# Substitutions in a nanobody directed at the FliG C-terminal domain

The target is the bacterial FliG C-terminal domain-containing protein.

Target sequence: NTAIQEILKRADKKALTLALKGADDELKEKFFSNMSKRGVEAMKEEMEFMGPVKLKDVEKAQHEIVEIVRELDSE

Starting nanobody, with residues numbered sequentially along the chain: QVQLQESGGGLVQAGGSLRLSCAASGSTSGILDMGWYRQAPGKQRELVAVISSPFILYADSVKGRFTISRDNAKNTVYLQMDSLRPEDTAVYYCNAGEPGRSGPEYWGQGTQVTVSS

Modelled complex:
Amino acid sequence: NTAIQEILKRADKKALTLALKGADDELKEKFFSNMSKRGVEAMKEEMEFMGPVKLKDVEKAQHEIVEIVRELDSE
Amino acid sequence: QVQLQESGGGLVQAGGSLRLSCAASGSTSGILDMGWYRQAPGKQRELVAVISSPFILYADSVKGRFTISRDNAKNTVYLQMDSLRPEDTAVYYCNAGEPGRSGPEYWGQGTQVTVSS
């Protein structure tokens, strides 16, 4: 899935991690299958380090990821 | 196939610095991460650093002393090693990985780093 790999290249680490922490399992798996084993481990460690997060912050981060998707679609 | 070529190893005194480079060639479009492992004689290879955008990982033993960076346009990864210690002595291997939990991994032939006291 080339689009997800491009999102991984463009996304801010903190925003991507926060967005996926709030995502359902199907969406998480789409990202994980496009990452290396070591990349998935790094993201999971970052998610655990974050601890509890506010829904508002998750939604803001998800919006940032959606904006990247829109940029990829217009290219 | 992907070929990885390391350079920059050598002999350095404790406290010194070295910069390793690794260039990837061949069918490189599928590479997602690149990194460095090391292996001292009689020990298992251990992770030193990996960059898998947007994430970077370091072994605890090198945090604050080593810095990994990557030039995606050149398919090249670098390891800046500062404040070197004798225990950093090892063969350093470049590694690259493709997507997936069982995705292919590629390895360089290694470059010797020797840190004298």

Every structure and every change in binding described here was computed by a structure prediction model, not measured in a laboratory.

1. The first variant changed S to F at position 52, in CDR2 of the binder. Its effect on predicted target engagement was a reduction relative to the best design so far, which at this point was the starting nanobody. Neither the S52 design nor the F52 variant was placed on the target with any confidence, so no contact can be credited or blamed. Phenylalanine is much larger than serine and lacks its hydroxyl group, but whether either difference mattered cannot be read from such uncertain models. S52 was kept.

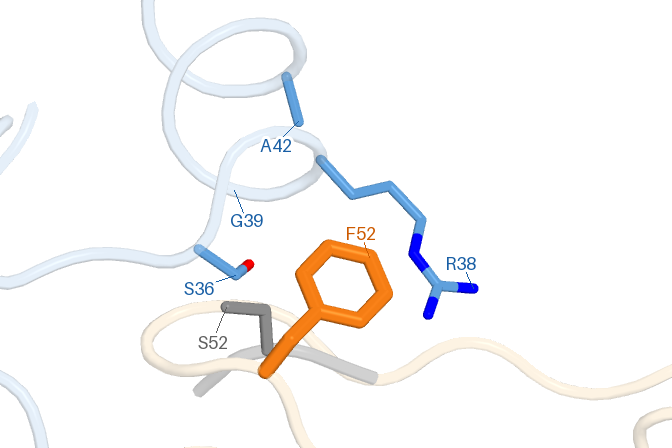
Close-up of S to F at position 52, with the old side chain in gray, the new one in orange and the target's S36, R38, G39 and A42 in blue. These views use one predicted model apiece and draw its polar contacts as dashes; the text counts only contacts that most of the models share.

2. The next variant changed G to Q at position 100, in CDR3. With this substitution adopted, the target was predicted to be held more tightly. G100 had no dependable contact in the starting model, whereas the backbone of Q100 formed a hydrogen bond with the backbone of the target's M35. Because that bond does not use the glutamine side chain, it does not by itself explain why glutamine was preferred. One inference is that a polar side chain suited this position better than none. Q100 was carried forward into the best design so far.

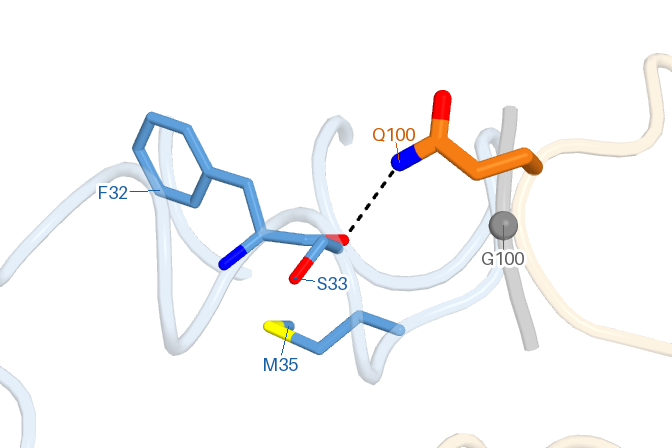
Close-up of G to Q at position 100, with the target's F32, S33 and M35.

3. Two substitutions were made together: L to R at position 32, in CDR1, and N to S at position 95, in CDR3. Given this pair, the variant was expected to do about as well as the best design so far in binding the target. L32 had rested against the target's Q5 and M35; R32 instead made a hydrogen bond to the backbone of N34. N95 had made a hydrogen bond to the target's R38, which S95 did not replace. Elsewhere, the binder's S52 gained a hydrogen bond to S36, and its E98 came to lie against the same residue. Gains and losses may have offset one another, but the pair cannot be separated. Neither change was kept.

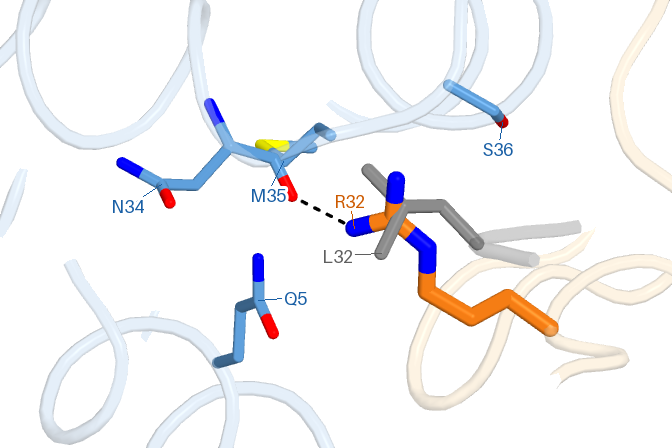
Close-up of L to R at position 32, with the target's Q5, N34, M35 and S36.

4. The next pair was P to A at position 54, in CDR2, and P to Q at position 99, in CDR3. Introduced into the binder, these substitutions gave a predicted affinity that was severely compromised. P54 had been in contact with the target's L8, K13 and L16, while P99 had only grazed M35 and S36. In the variant, the model could not settle on a trustworthy placement. Alanine offers less nonpolar surface than proline, so the loss at position 54 may have contributed, but the trial does not show which change did the damage. Both prolines stayed.

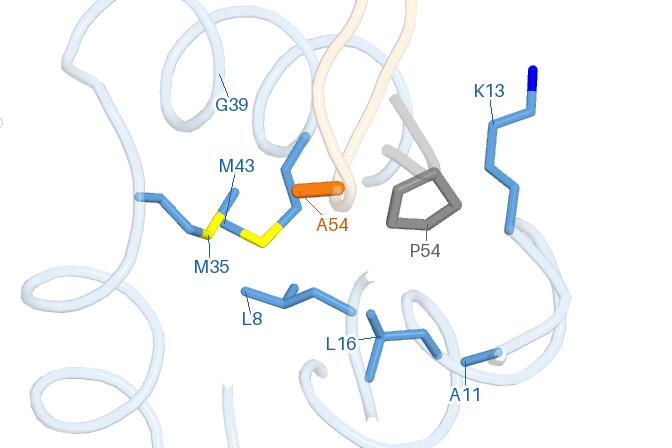
Close-up of P to A at position 54, the variant laid onto the earlier design's pose, with the target's L8, A11, K13, L16, M35, G39 and M43.

5. Position 52 was revisited, this time with S to D. The effect on predicted target engagement was a large reduction relative to the best design so far. S52 had made only slight contact with the target's S36 and G39, yet with D52 the confident placement disappeared. Aspartate brings a negative charge to a spot where a small, neutral side chain had sat beside two uncharged residues, and that may have been unfavorable. The few contacts lost do not account for the size of the effect. S52 was retained.

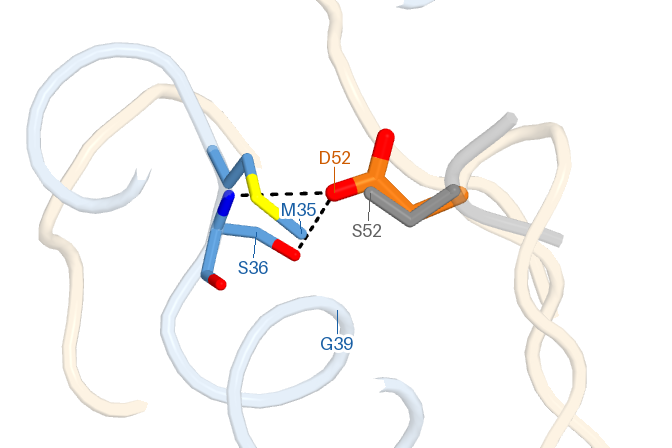
Close-up of S to D at position 52, with the target's M35, S36 and G39.

6. Another variant changed S to V at position 52. With valine there, the target was predicted to be held more weakly. V52 lay against the target's R38, and the binder's L32 gained contact with K9. In exchange, P54 lost its contact with L8, and F55, also in CDR2, lost L16 and M35. The new contacts were with charged residues and the lost ones with nonpolar residues, which probably made this a poor trade for the binder's nonpolar side chains. S52 again remained.

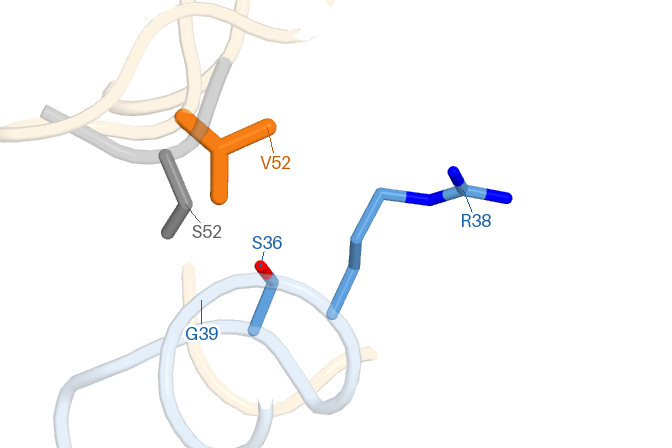
Close-up of S to V at position 52, with the target's S36, R38 and G39.

7. This variant changed L to I at position 32, in CDR1. Given the substitution, it was expected to surpass the best design so far in binding the target. L32 had touched the target's Q5 and M35; I32 kept M35 and exchanged Q5 for S36. The two side chains are equally nonpolar and nearly equal in size, differing mainly in where they branch. The contact change is modest and does not fully explain the gain. I32 joined Q100 in the best design so far.

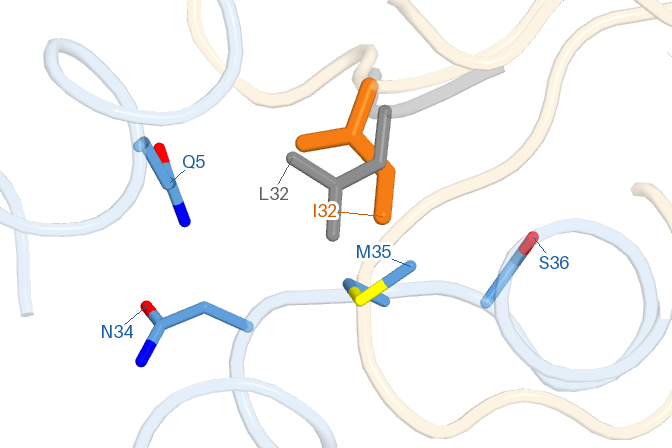
Close-up of L to I at position 32, with the target's Q5, N34, M35 and S36.

8. At position 99, in CDR3, P was changed to L. Introduced into the binder, this substitution gave a predicted affinity that was compromised. P99 had rested against the target's N34, and L99 touched both N34 and M35. The variant therefore added a nonpolar contact and still lost ground, so the contacts do not explain the result. P99 was kept.

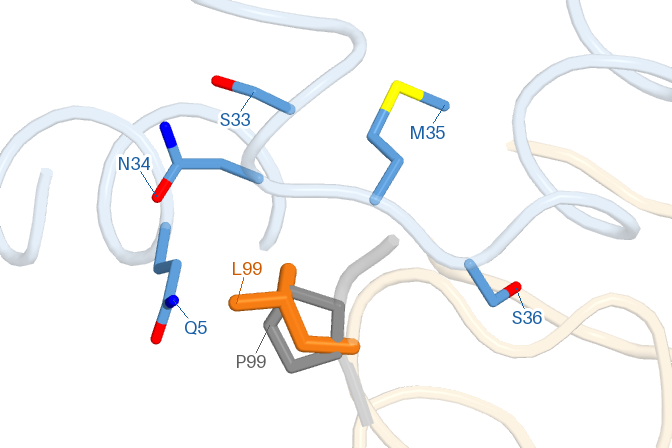
Close-up of P to L at position 99, with the target's Q5, S33, N34, M35 and S36.

9. The next variant changed Q to T at position 100. Its effect on predicted target engagement was negligible, leaving it comparable to the best design so far. Both residues lay against the target's S33, and both kept the backbone-to-backbone hydrogen bond with M35. Glutamine and threonine are both polar and uncharged, which may be why either was tolerated. With no clear advantage to the change, Q100 stayed.

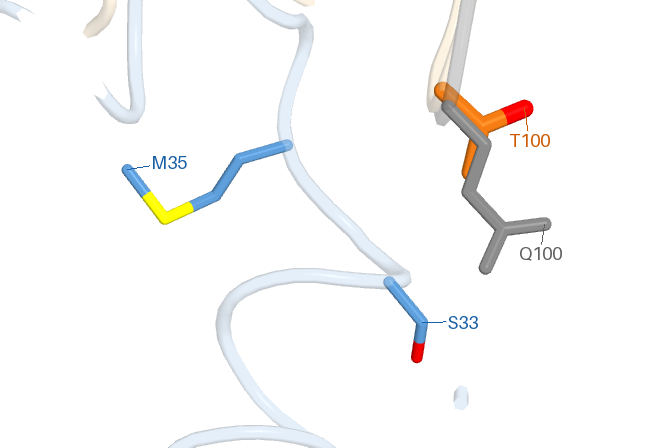
Close-up of Q to T at position 100, with the target's S33 and M35.

10. Here G was changed to D at position 35, at the end of CDR1. With aspartate adopted, the target was predicted to be held far more weakly. G35 had made only glancing contact with the target's R38, and the D35 variant had no reliable placement at all. An acidic residue near an arginine might look promising on charge alone. Aspartate is also much bulkier than glycine, however, and the likeliest inference is that there was no room for it. G35 was retained.

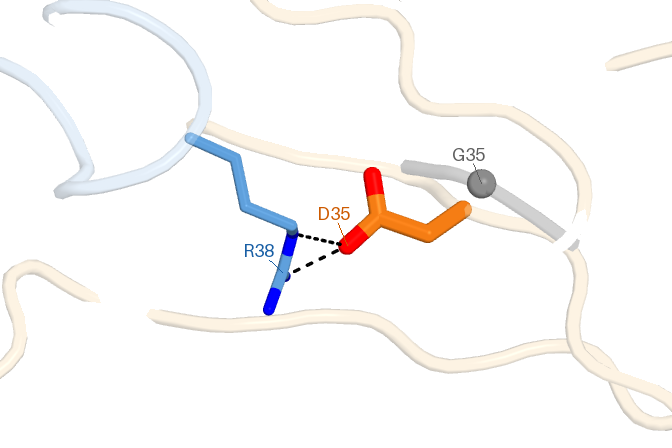
Close-up of G to D at position 35, with the target's R38.

11. Two substitutions were combined: S to P at position 53, in CDR2, and E to V at position 98, in CDR3. Given this pair, the variant was expected to surpass the best design so far by a wide margin. S53 had scarcely met the target's L8, whereas P53 sat firmly against L8 and K9. Position 98 changed less, with E98 brushing S36 and V98 brushing M35 and S36. Elsewhere, the binder's Y37 and S52 gained hydrogen bonds to R38 and S36, and P54 gained M43 while losing L8; F55 lost L16 and M35. Proline's larger nonpolar surface probably helped at position 53, but the two changes were never tested apart. Both P53 and V98 were carried forward.

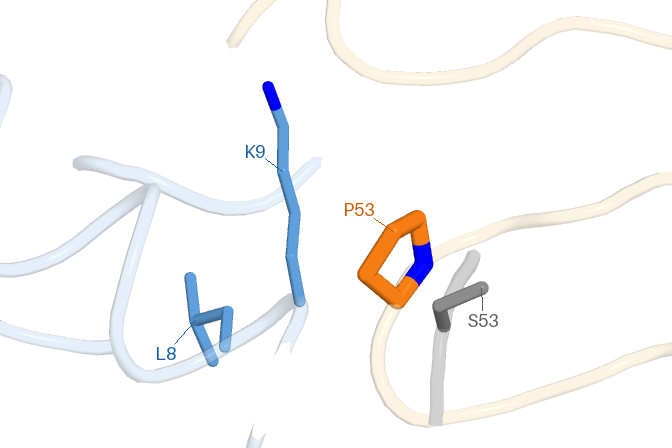
Close-up of S to P at position 53, with the target's L8 and K9.

12. At position 50, in CDR2, V was changed to T. Introduced into the binder, this substitution gave a predicted affinity that was compromised. V50 had lain against the target's R38; T50 made a hydrogen bond to it instead. L57 gained contact with A42, but D33 no longer lay against R38, and S52 lost its hydrogen bond to S36. The new polar contact apparently did not repay those losses. V50 stayed.

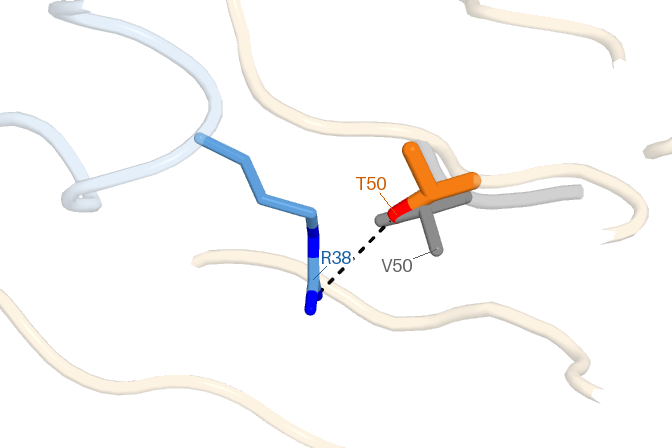
Close-up of V to T at position 50, with the target's R38.

13. The next pair was I to L at position 32 and P to K at position 53. Its effect on predicted target engagement was a large reduction relative to the best design so far. I32 had touched the target's Q5, M35 and S36, and P53 had covered L8 and K9; neither replacement was placed with confidence. Lysine would bring a positive charge toward the target's own K9, a plausible source of repulsion, though the fault cannot be assigned to one change. I32 and P53 were both kept.

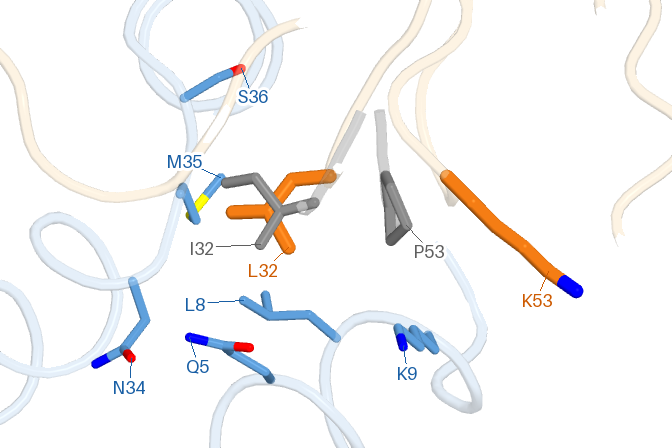
Close-up of I to L at position 32 and P to K at position 53, with the target's Q5, L8, K9, N34, M35 and S36.

14. This variant combined D to E at position 33, in CDR1, with Q to G at position 100. With both adopted, the target was predicted to be held more weakly. E33 preserved every contact of D33: the hydrogen bond to S36, and both the salt bridge and the close packing with R38. G100 kept the backbone bond with M35 but lost the glutamine side chain's hydrogen bond to the backbone of F32 and its contact with K37. F55 gained G39 and S102 gained K37, while N95 and E105 lost their bonds to R38. Losing a polar side chain at position 100 may have contributed, but the pair was not separated. D33 and Q100 remained.

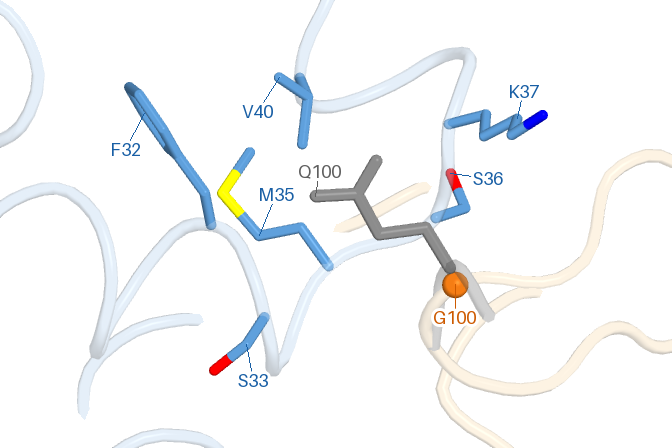
Close-up of Q to G at position 100, with the target's F32, S33, M35, S36, K37 and V40.

15. Position 33 was then changed alone, from D to G. Given this substitution, the variant was expected to fall short of the best design so far in binding the target. D33 had bonded to S36 and formed a salt bridge with R38. The variant was modelled in a different pose, where G33 came only marginally near the target's H63. Glycine has no charge with which to answer R38, which may be why the original arrangement was lost. D33 was retained.

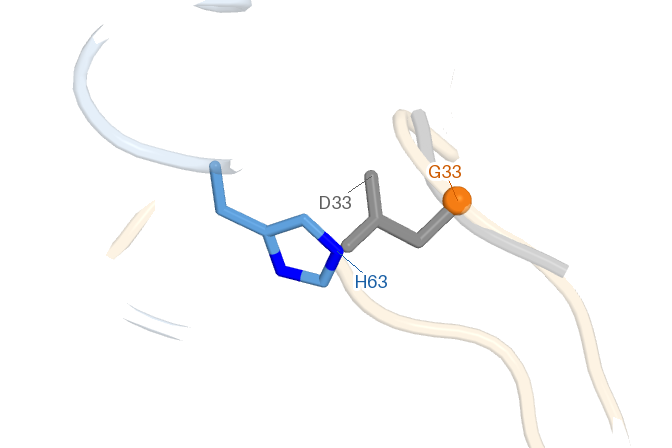
Close-up of D to G at position 33, the old binder laid onto the new pose, with the target's H63.

16. The next two substitutions were P to F at position 53 and N to Q at position 95. Introduced into the binder, they gave a predicted affinity that was severely compromised. P53's contacts with L8 and K9 and N95's hydrogen bond to R38 both vanished, along with any confident placement. Both new side chains are larger than the ones they replaced, so crowding is possible, but neither change can be singled out. P53 and N95 stayed.

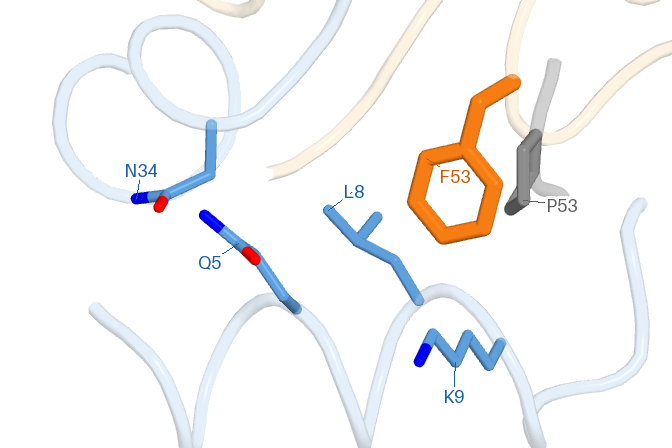
Close-up of P to F at position 53, with the target's Q5, L8, K9 and N34.

17. The last variant paired S to Y at position 52 with E to W at position 105, in CDR3. Its effect on predicted target engagement was a large reduction relative to the best design so far. S52 had bonded to S36; Y52 lay against R38 and G39 instead. E105 had formed a salt bridge with R38, and W105, which has no charge, found no lasting partner. N72 gained K9, but I32 lost M35 and S36, and D33 lost its packing against R38. Losing the charge pair probably hurt, though the larger residue at position 52 may have done so too. Neither change was kept.

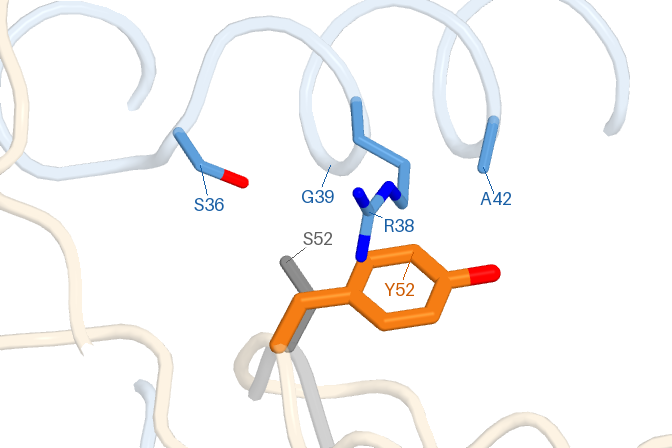
Close-up of S to Y at position 52, with the target's S36, R38, G39 and A42.

The best design overall was therefore the variant from trial 11, which carried I32, P53, V98 and Q100. It was predicted to bind far better than the starting nanobody, through an interface modelled with confidence.

Final sequence: QVQLQESGGGLVQAGGSLRLSCAASGSTSGIIDMGWYRQAPGKQRELVAVISPPFILYADSVKGRFTISRDNAKNTVYLQMDSLRPEDTAVYYCNAGVPQRSGPEYWGQGTQVTVSS

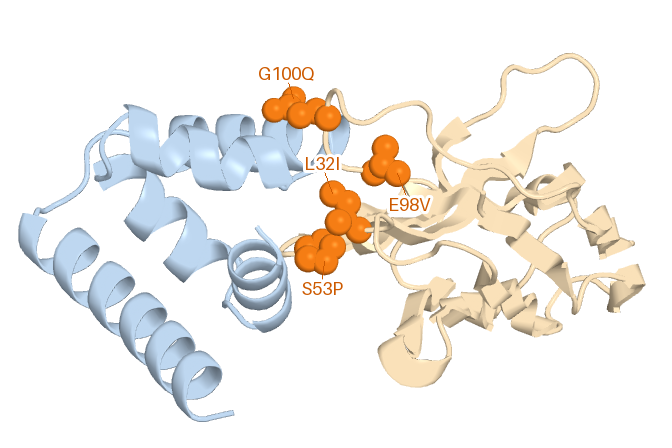
The whole final complex, with the target in pale blue, the binder in pale orange and the side chains that differ from the start as orange spheres.

What the predictions favor is a binder that answers three features of this target. The first is R38, a positive charge that wants acidic and polar partners. In the final model, D33 and E105 form salt bridges with it, Y37 and N95 add hydrogen bonds, and V50 lies alongside. Removing the charge at position 33 was unfavorable on its own; the evidence at 105 comes only from a paired change. At position 50, valine was preferred to threonine.

The second is the nonpolar surface around L8, L16, A42 and M43, bordered by K9 and K13. It suits compact nonpolar residues from CDR2: P53, P54 and F55. Lysine and phenylalanine at position 53, and alanine at position 54, all appeared in variants that fared far worse, each alongside another change. F55 was never varied, so its importance rests on its contacts alone.

The third is the stretch from F32 to K37. Isoleucine was favored over leucine at position 32, where it meets M35 and S36. Position 100 favored a polar, uncharged side chain, with glutamine and threonine about equal. Position 99 favored proline over leucine, for reasons the contacts do not show.

The clearest warnings concern small residues. Serine at position 52 outperformed phenylalanine, aspartate and valine, and tyrosine failed there in a paired change, so that site is best left small and polar. Glycine at position 35 should not be replaced by aspartate, even with an arginine nearby. More broadly, an added contact did not guarantee a better prediction: a substitution has to be judged by what the rest of the interface gives up for it.